# Designing a nanobody against a helix-turn-helix protein

The target is a helix-turn-helix type 11 domain-containing protein from Gammaproteobacteria.

Target sequence: MNISSDAKKKFDIIHVLSRTKKPTLQYISNETGIPESTLKRQIANLRNEYGMSISFVRDDDAEGKGRLGFYILHDWGIIDRTEFMQHYLKIDGYIR

Starting nanobody, numbered sequentially rather than by an antibody scheme: QVQLVESGGGLVQPGGSLRLSCAASGFTLSDYGISWVRQAPGEGFEWVSSIFPDGLVVDGDSAKGRFTTSRDDAKNTLYLQMSNLQPEDTGVYYCATTQLIRGRPGYGSWGQGTQVTVSS

Computed backbone of the complex, before any changes:
């Protein structure tokens, strides 16, 4: 199935948020290959376009810098989590 | 150091049951998505099921109605309860962390696998 590059970025971000407890922006960037500035934009778009509730929780134990923290996906908005993950993981089963 | 160790495989007759275990060390299983995958002789890997940090389980076609995935957080151990096993279920079963590799779905850390053989 051929999807746009923009849609793929959104789906990869959702996947990482769904299967990782307390992922940092850097972790998401490393997993998806998406630069951090683009990730922030895409996460904003997930909120605005898909109705997703995604929080950023700062970790002020270290110096209080904005990159020290993690994301939580609370509400999937218009996306059904079970159906999304089943389709996403089935694609994985055709790779080697 | 991160380590996953599968166990519980063996030889069973068709229609039989097995419970596979995947013990994790060096990391907390419930922080990550973990998958069961299997490989039949001479074939590629097949996704069997996955469990996510909040406990959601999603099953592949081969697992629906026959296999149950669960996690014991106190033991840091993943289980696959298999029932009504058939010869087509024969293969090496692995547990693996579910990841992306530069935006490509894949598996990160792997165990050594445990052999399941279903034959008369």
């Amino acid at each position: 199935m051929n999807i746009s590059s923009d849609a793929k970025k959104k789906f990869d971000i959702i996947h990482v948020l769904s299967r990782t407890k307390k992922p940092t922006l850097q972790y998401i960037s490393n997993e998806t290959g998406i630069p951090e500035s683009t990730l922030k934009r895409q996460i904003a778009n997930l909120r605005n376009e898909y109705g997703m509730s995604i929080s950023f929780v700062r970790d002020d134990d270290a110096e209080g810098k904005g990159r020290l923290g993690f994301y939580i996906l609370h509400d999937w908005g218009i996306i059904d989590r079970t159906e999304f993950m089943q389709h996403y993981l089935k694609i994985d089963g055709y790779i080697r | 150091q991160v380590q996953l160790v599968e166990s519980g495989g063996g030889l069973v007759q068709p229609g039989g049951s097995l419970r596979l275990s995947c013990a994790a060390s060096g990391f907390t299983l419930s922080d990550y998505g973990i998958s069961w995958v299997r490989q039949a002789p001479g074939e590629g890997f097949e996704w069997v099921s996955s469990i996510f940090p909040d406990g959601l389980v999603v099953d592949g076609d081969s697992a629906k109605g026959r296999f149950t995935t669960s996690r014991d957080d106190a033991k840091n151990t993943l289980y696959l309860q298999m029932s009504n096993l058939q010869p087509e279920d024969t293969g090496v079963y692995y547990c693996a962390t579910t990841q992306l590799i530069r935006g490509r779905p894949g598996y990160g850390s792997w165990g050594q696998g445990t052999q399941v053989t279903v034959s008369s």

However plausible they seem, all structures and binding effects here are computed predictions, not measurements.

## The binder loops around target Arg19 and Lys21

How would you sum up the effect of G33N+L100H on binding?

Prediction: Greatly reduced binding. In the starting design, binder Gly33 in CDR1 makes a backbone hydrogen bond with target Arg19. Binder Leu100 in CDR3 nestles among target Asp12, His15, Glu31, Thr32 and Tyr88. The variant cannot be placed reliably on the target, so there are no new contacts to compare. The starting design remains the parent sequence, the best so far and the basis for the next swaps.

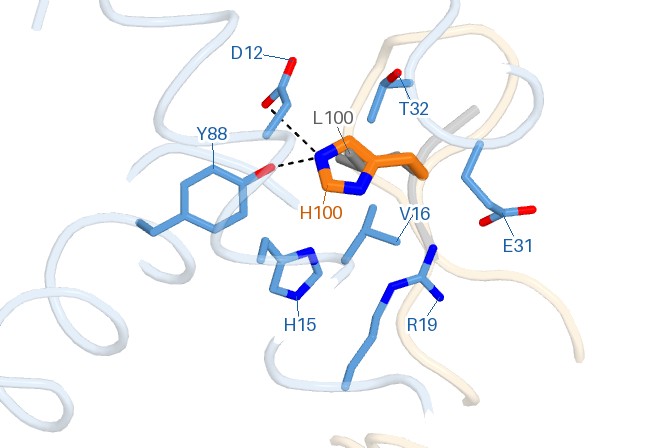
L100H near target His15, Glu31 and Tyr88, with the old side chain gray, the new one orange and target residues blue. Only one of the repeated predictions is pictured each time, with dashes for its possible hydrogen bonds; only those that persist from model to model count as bonds in the text.

Is L100H+P105L likely to harm binding?

Prediction: No, it is likely beneficial. Binder His100 has fewer packing partners than leucine, but its polar ring hydrogen-bonds to target Arg19 and Tyr88. Nearby in CDR3, Leu105 rests against target Tyr88, whereas proline only grazed Asp92. Either swap could be responsible, and both enter the parent sequence. Since histidine is tolerated here, G33N is the likelier cause of the previous loss, perhaps by crowding a close backbone contact.

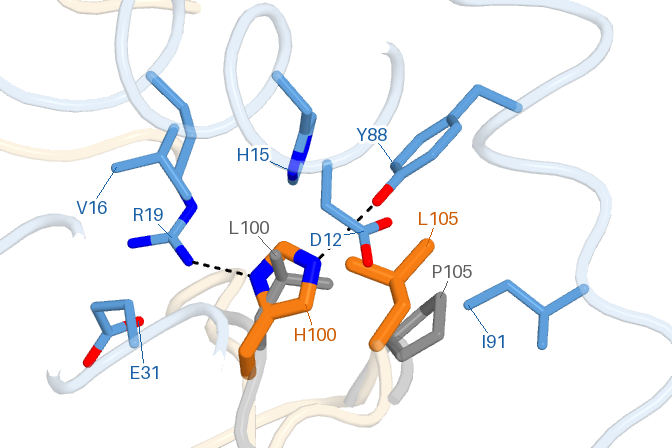
L100H+P105L beside target His15, Arg19, Glu31 and Tyr88.

Is T98M a good idea or a bad idea for binding?

Prediction: A good idea, as affinity rises. Binder position 98 in CDR3 keeps its backbone hydrogen bond to target Arg19, and methionine now lies against that residue too. A long, flexible, nonpolar side chain probably suits the hydrocarbon stem of arginine. Met98 joins the parent sequence.

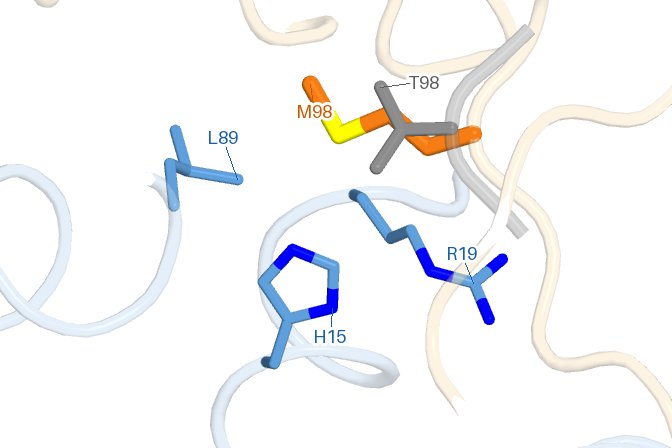
T98M with target His15, Arg19 and Leu89.

Is P53W expected to increase affinity for the target?

Prediction: No, a large decrease is expected. Binder Pro53 in CDR2 sits against target Arg19 and Thr20. Tryptophan also reaches target Lys21 and hydrogen-bonds to the backbone of Ser18 and Thr20. However, binder Asp31 loses its salt bridge to Lys21, and binder Phe52 leaves Ser18. The bulky ring may disturb its neighbours, or the loop may need proline's rigidity. Pro53 stays.

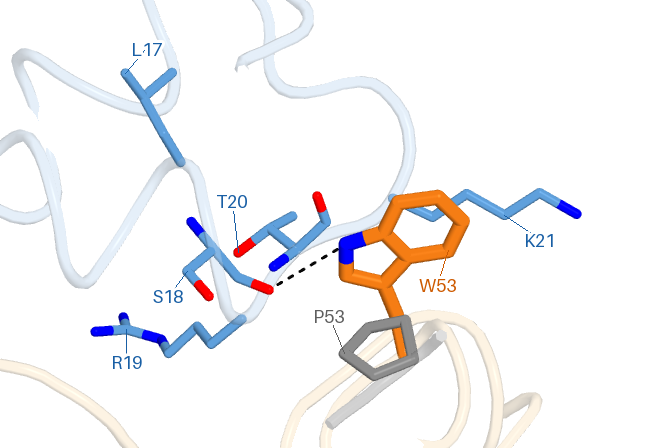
P53W alongside target Ser18, Arg19, Thr20 and Lys21.

Would you expect D31E to destabilise the complex?

Prediction: No, stability likely stays about the same. The longer glutamate in the binder's CDR1 keeps the backbone hydrogen bond and packing with target Lys21 but drops the salt bridge. That charge pair therefore seems to add little. The parent sequence keeps Asp31.

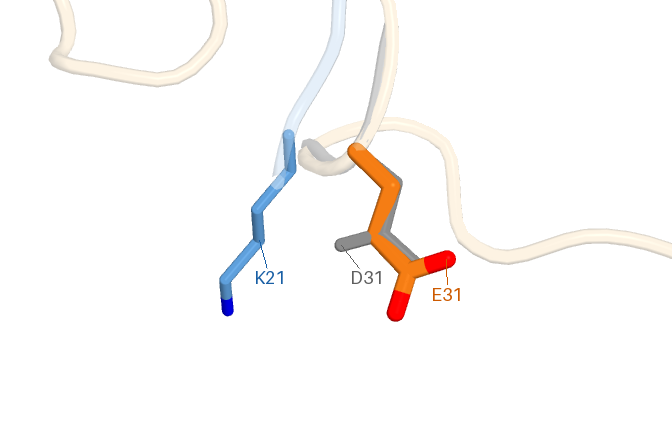
D31E next to target Lys21.

## CDR2, its neighbours and the target's Arg81 helix

Should you expect Y32L+L56F to leave binding intact, or change it?

Prediction: Change it, for the better. In CDR2, binder Leu56 touched target Arg81, and phenylalanine covers both Arg81 and Thr82. An aromatic face is a natural partner for arginine's flat, charged group. In CDR1, binder Leu32 remains peripheral, brushing target Thr20 and Tyr27 as well as Arg19. Elsewhere, the binder's Asp31 salt bridge and Met98 backbone hydrogen bond disappear. The contacts point toward Phe56, though the swaps are not separated, and both are carried forward.

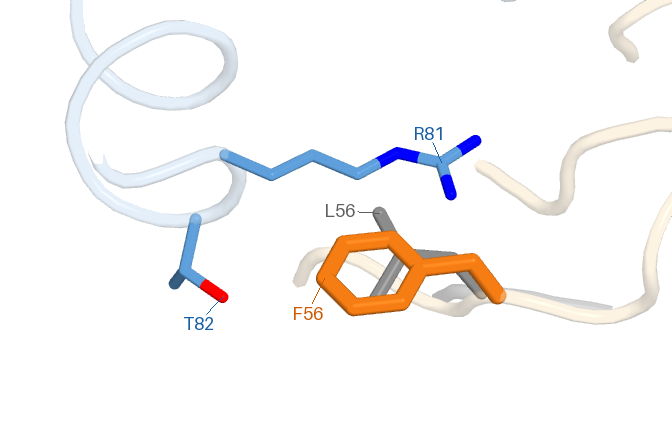
L56F against target Arg81 and Thr82.

In brief, what does D54S+H100N do to binding?

Prediction: It reduces binding sharply. Serine removes the charge that lets binder Asp54 in CDR2 form a salt bridge with target Arg81. Asparagine removes the binder His100 ring, which touches target His15 and Glu31 and hydrogen-bonds to Arg19 and Tyr88. No dependable bound arrangement emerges, and either loss could be the cause. Neither swap is kept.

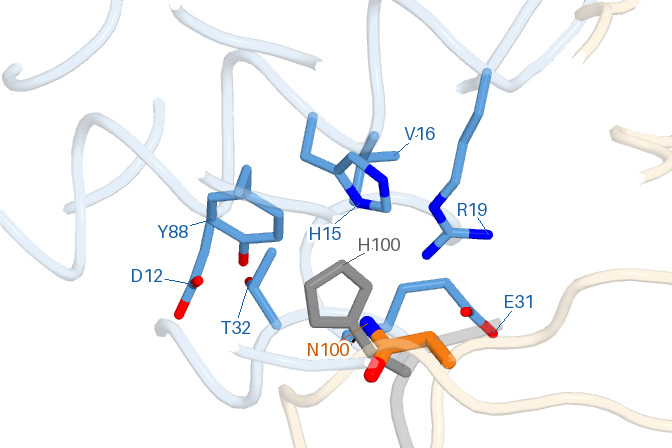
H100N among target His15, Arg19, Glu31 and Tyr88.

Is F52T+Y107M likely to be harmful to binding?

Prediction: No, it is likely neutral. Binder Phe52 in CDR2 lies against target Ser18, Arg19 and Met85, and threonine trades that packing for a hydrogen bond to Arg81. In CDR3, binder Met107 contacts target Ile95 where tyrosine contacted Tyr94. Both positions may be tolerant, or the effects may cancel. The parent sequence is unchanged.

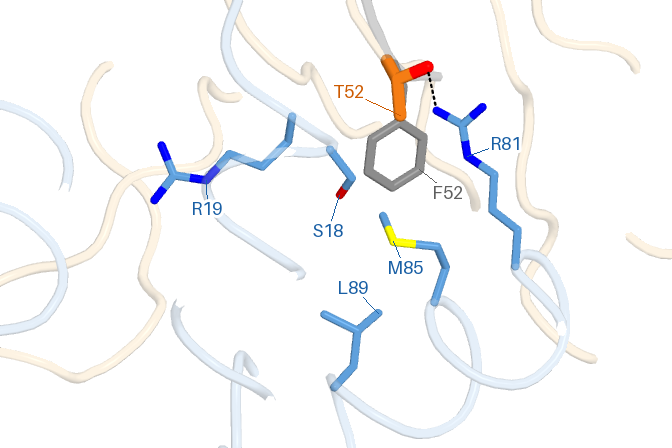
F52T near target Ser18, Arg19, Arg81 and Met85.

What about F56N+Y107F: good idea or bad idea?

Prediction: A bad idea, since binding drops. Binder Asn56 still touches target Arg81 and adds a hydrogen bond to it, but no longer reaches Thr82. Binder Phe107 shifts from target Tyr94 to Ile95, as methionine did. The binder's framework also loses contact with target Lys90 and Arg96. Losing the ring at 56 is a plausible cause, although the paired swaps leave this open. Both are set aside.

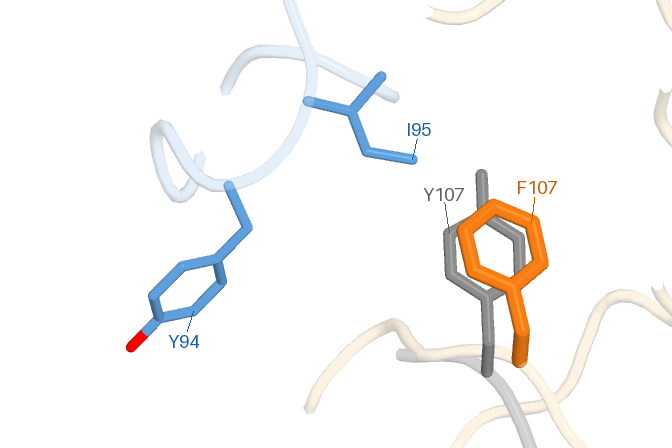
Y107F beside target Tyr94 and Ile95.

Is S30H expected to raise affinity?

Prediction: No, little change is expected. Serine and histidine at this binder CDR1 position both only skim target Lys21. Binder Asp31 loses its packing against Lys21, and Phe45 its contact with target Arg96, at no evident cost. Position 30 seems too far out to matter much, and serine stays.

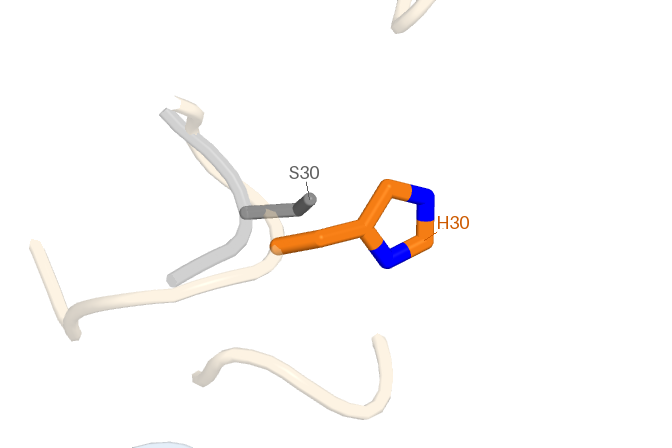
S30H, with no target residue close enough to be drawn.

Would you expect F56V to destabilise the complex?

Prediction: Yes, the complex is likely destabilised. Binder Val56 keeps contact with target Arg81 but loses Thr82, which binder Val58 picks up instead. Binder Trp47 and Met98 also lose their respective contacts with target Lys90 and Leu89. This lone swap suggests that being nonpolar is not enough at 56, and that size or a flat ring matters. Phe56 is retained.

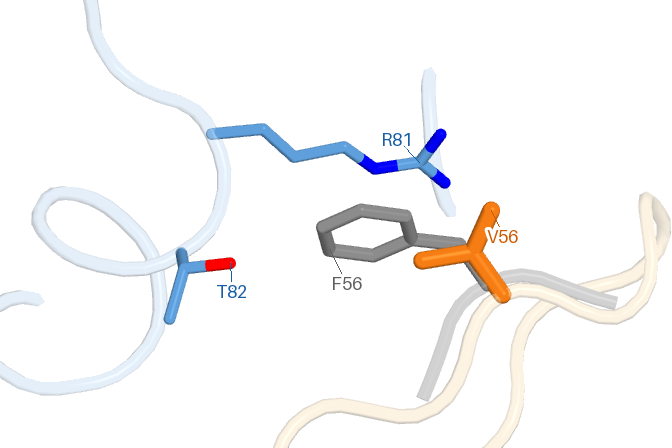
F56V facing target Arg81 and Thr82.

Will F52I leave binding intact, or change it?

Prediction: Leave it essentially intact. Binder Ile52 still meets target Ser18 and Arg19 but gives up Met85, while binder Pro53 gains contact with Lys21 and His100 with Tyr88. Together with the threonine variant, this suggests that position 52 does not need an aromatic ring. With nothing gained overall, Phe52 stays.

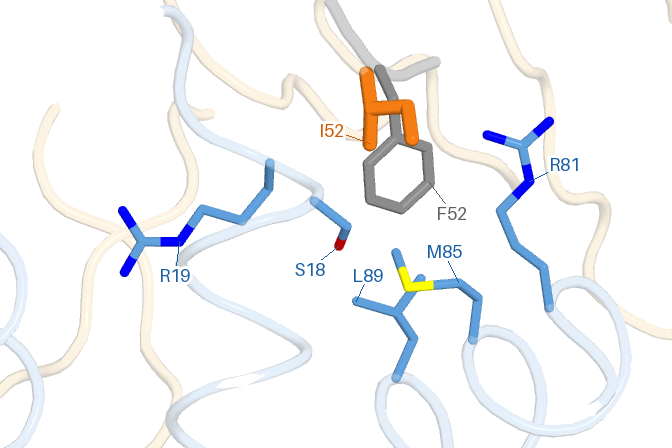
F52I with target Ser18, Arg19 and Met85.

## CDR3 and CDR2, from target Glu31 to the C-terminal tail

How would you summarise the consequence of Q99D?

Prediction: Enhanced binding. Binder Gln99 in CDR3 makes only glancing contact with target Arg19 and Glu31. Aspartate puts a negative charge near Glu31, which would normally be unfavourable, and binder His100 loses its contact with target His15 and its hydrogen bond to Arg19. The contacts do not explain the gain. Asp99 enters the parent sequence.

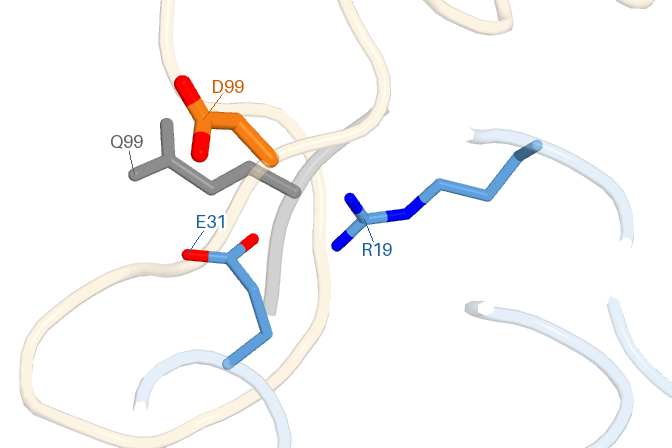
Q99D near target Arg19 and Glu31.

Is M98G+Y107N likely to hurt binding?

Prediction: Yes, it is likely harmful. Binder Met98 lies against target Arg19 and Leu89, whereas glycine offers only a backbone hydrogen bond to Arg19. Binder Tyr107 rests on target Tyr94 and Ile95, but asparagine finds no lasting partner. The binder shifts, and its Phe45 leaves Ile95. Stripping two large side chains probably costs more nonpolar contact than the new interactions elsewhere repay. Neither swap is adopted.

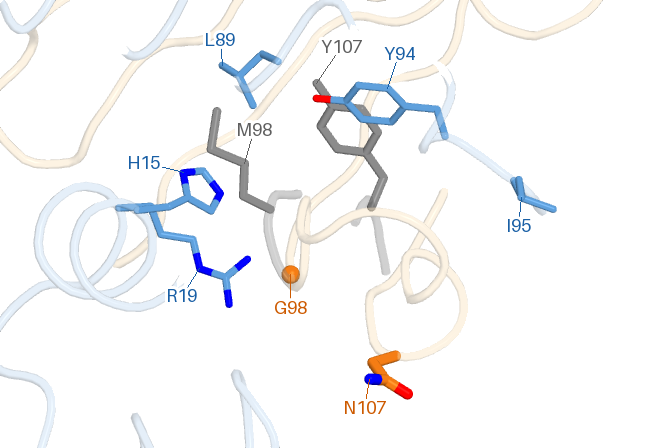
M98G+Y107N with target Arg19, Leu89, Tyr94 and Ile95.

Is P53L+G106D a good or a bad idea for binding?

Prediction: A bad idea, with a steep drop. Binder Leu53 touches target Arg19, Thr20 and Lys21, just as proline does. In CDR3, binder Gly106 only grazed target Tyr94, while aspartate contacts Arg96. The binder moves, pulling Tyr107 off target Tyr94 and Ile95, and Phe45 off Ile95. Replacing proline or glycine can reshape a loop, so either swap could be responsible. The parent sequence stands.

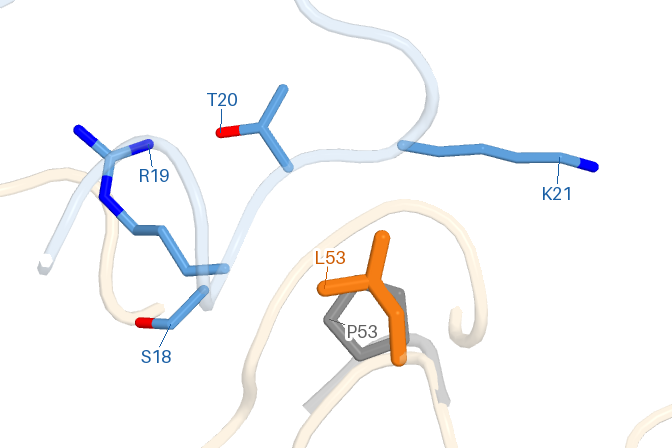
P53L beside target Arg19, Thr20 and Lys21.

## The CDR2 face opposite target Arg81 and Thr82

Is F56G expected to increase affinity?

Prediction: No, a large decrease is expected. Without a side chain, binder position 56 loses both target Arg81 and Thr82, and binder Tyr107 also slips off Tyr94. The penalty is heavier than for valine, which still reaches Arg81. This supports a need to cover the patch, although glycine may also loosen the loop. Phe56 remains.

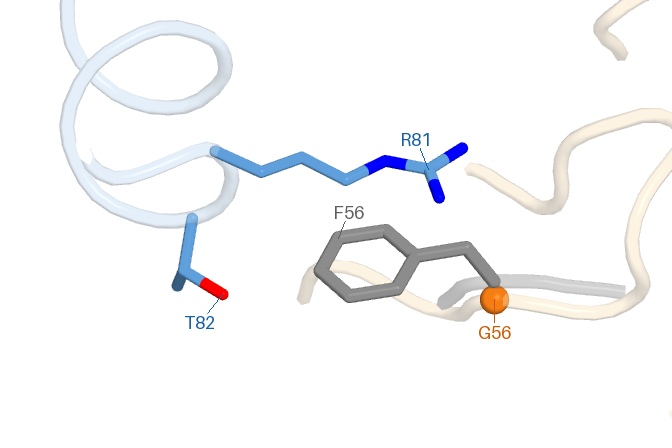
F56G opposite target Arg81 and Thr82.

Would you expect S50Y+F56E to destabilise the complex?

Prediction: Yes, it is likely strongly destabilised. In CDR2, binder Ser50 only brushes target Leu89, while tyrosine presses against Met85. Binder Glu56 forms a salt bridge with target Arg81 but loses Thr82. The binder repositions, with Phe52 leaving target Arg19, Pro53 leaving Thr20 and Phe45 leaving Ile95. Crowding by tyrosine, loss of the Phe56 ring, or both may outweigh the new charge pairing. These swaps are dropped.

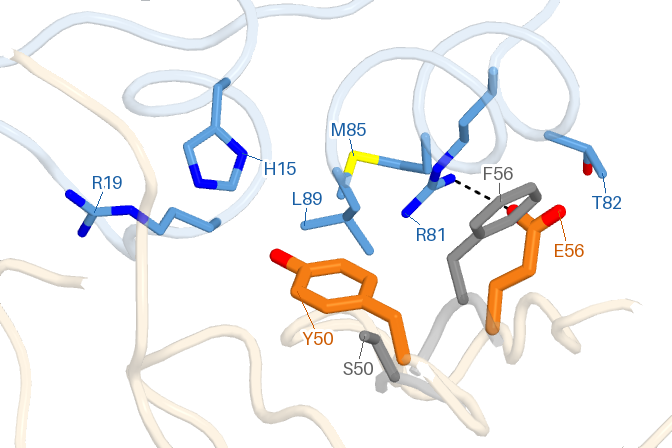
S50Y+F56E near target Arg81, Thr82, Met85 and Leu89.

## What this target wants from a binder

The best design carries Y32L+L56F+T98M+Q99D+L100H+P105L and is predicted to bind far better than the start, with a confidently modelled interface.

Final sequence: QVQLVESGGGLVQPGGSLRLSCAASGFTLSDLGISWVRQAPGEGFEWVSSIFPDGFVVDGDSAKGRFTTSRDDAKNTLYLQMSNLQPEDTGVYYCATMDHIRGRLGYGSWGQGTQVTVSS

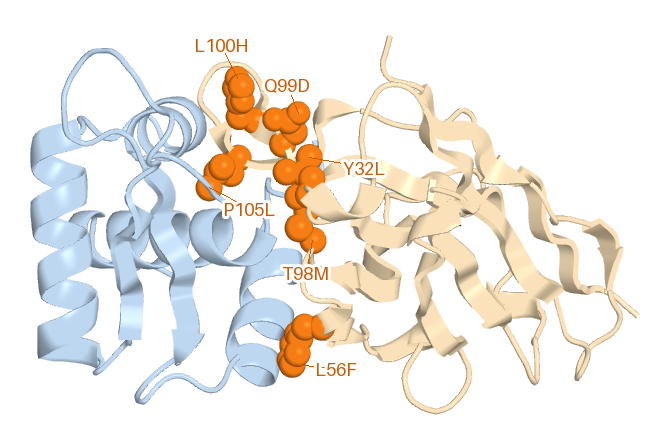
The whole final complex, with the target pale blue, the binder pale orange and side chains that differ from the start as orange spheres.

The predictions favor broad side-chain coverage of two target arginines. At binder position 56, phenylalanine spans Arg81 and Thr82, beside a salt bridge from binder Asp54 to Arg81. At 98, long, nonpolar methionine lies against target Arg19 and Leu89. Binder Gly33 and Pro53 fit closely around target Arg19 to Lys21 and are best left alone, with firmer evidence for proline.

In CDR3, the predictions favor His100 and Leu105 as a pair. In the final model, the polar histidine hydrogen-bonds to target Glu31, and the leucine contacts Asp12, Val16 and Glu31. Binder Asp99 is also favored, for unclear reasons. A large side chain at binder 107 appears useful against target Tyr94 and Ile95, while nonpolar framework residues cover Ile95 and Leu89.

Binder positions 30, 31 and 52 tolerate the swaps tried. The predictions argue against shrinking 56, adding bulk at 53, or stripping 98 and 107 together. An extra hydrogen bond or salt bridge does not ensure better predicted binding when the surrounding packing is lost.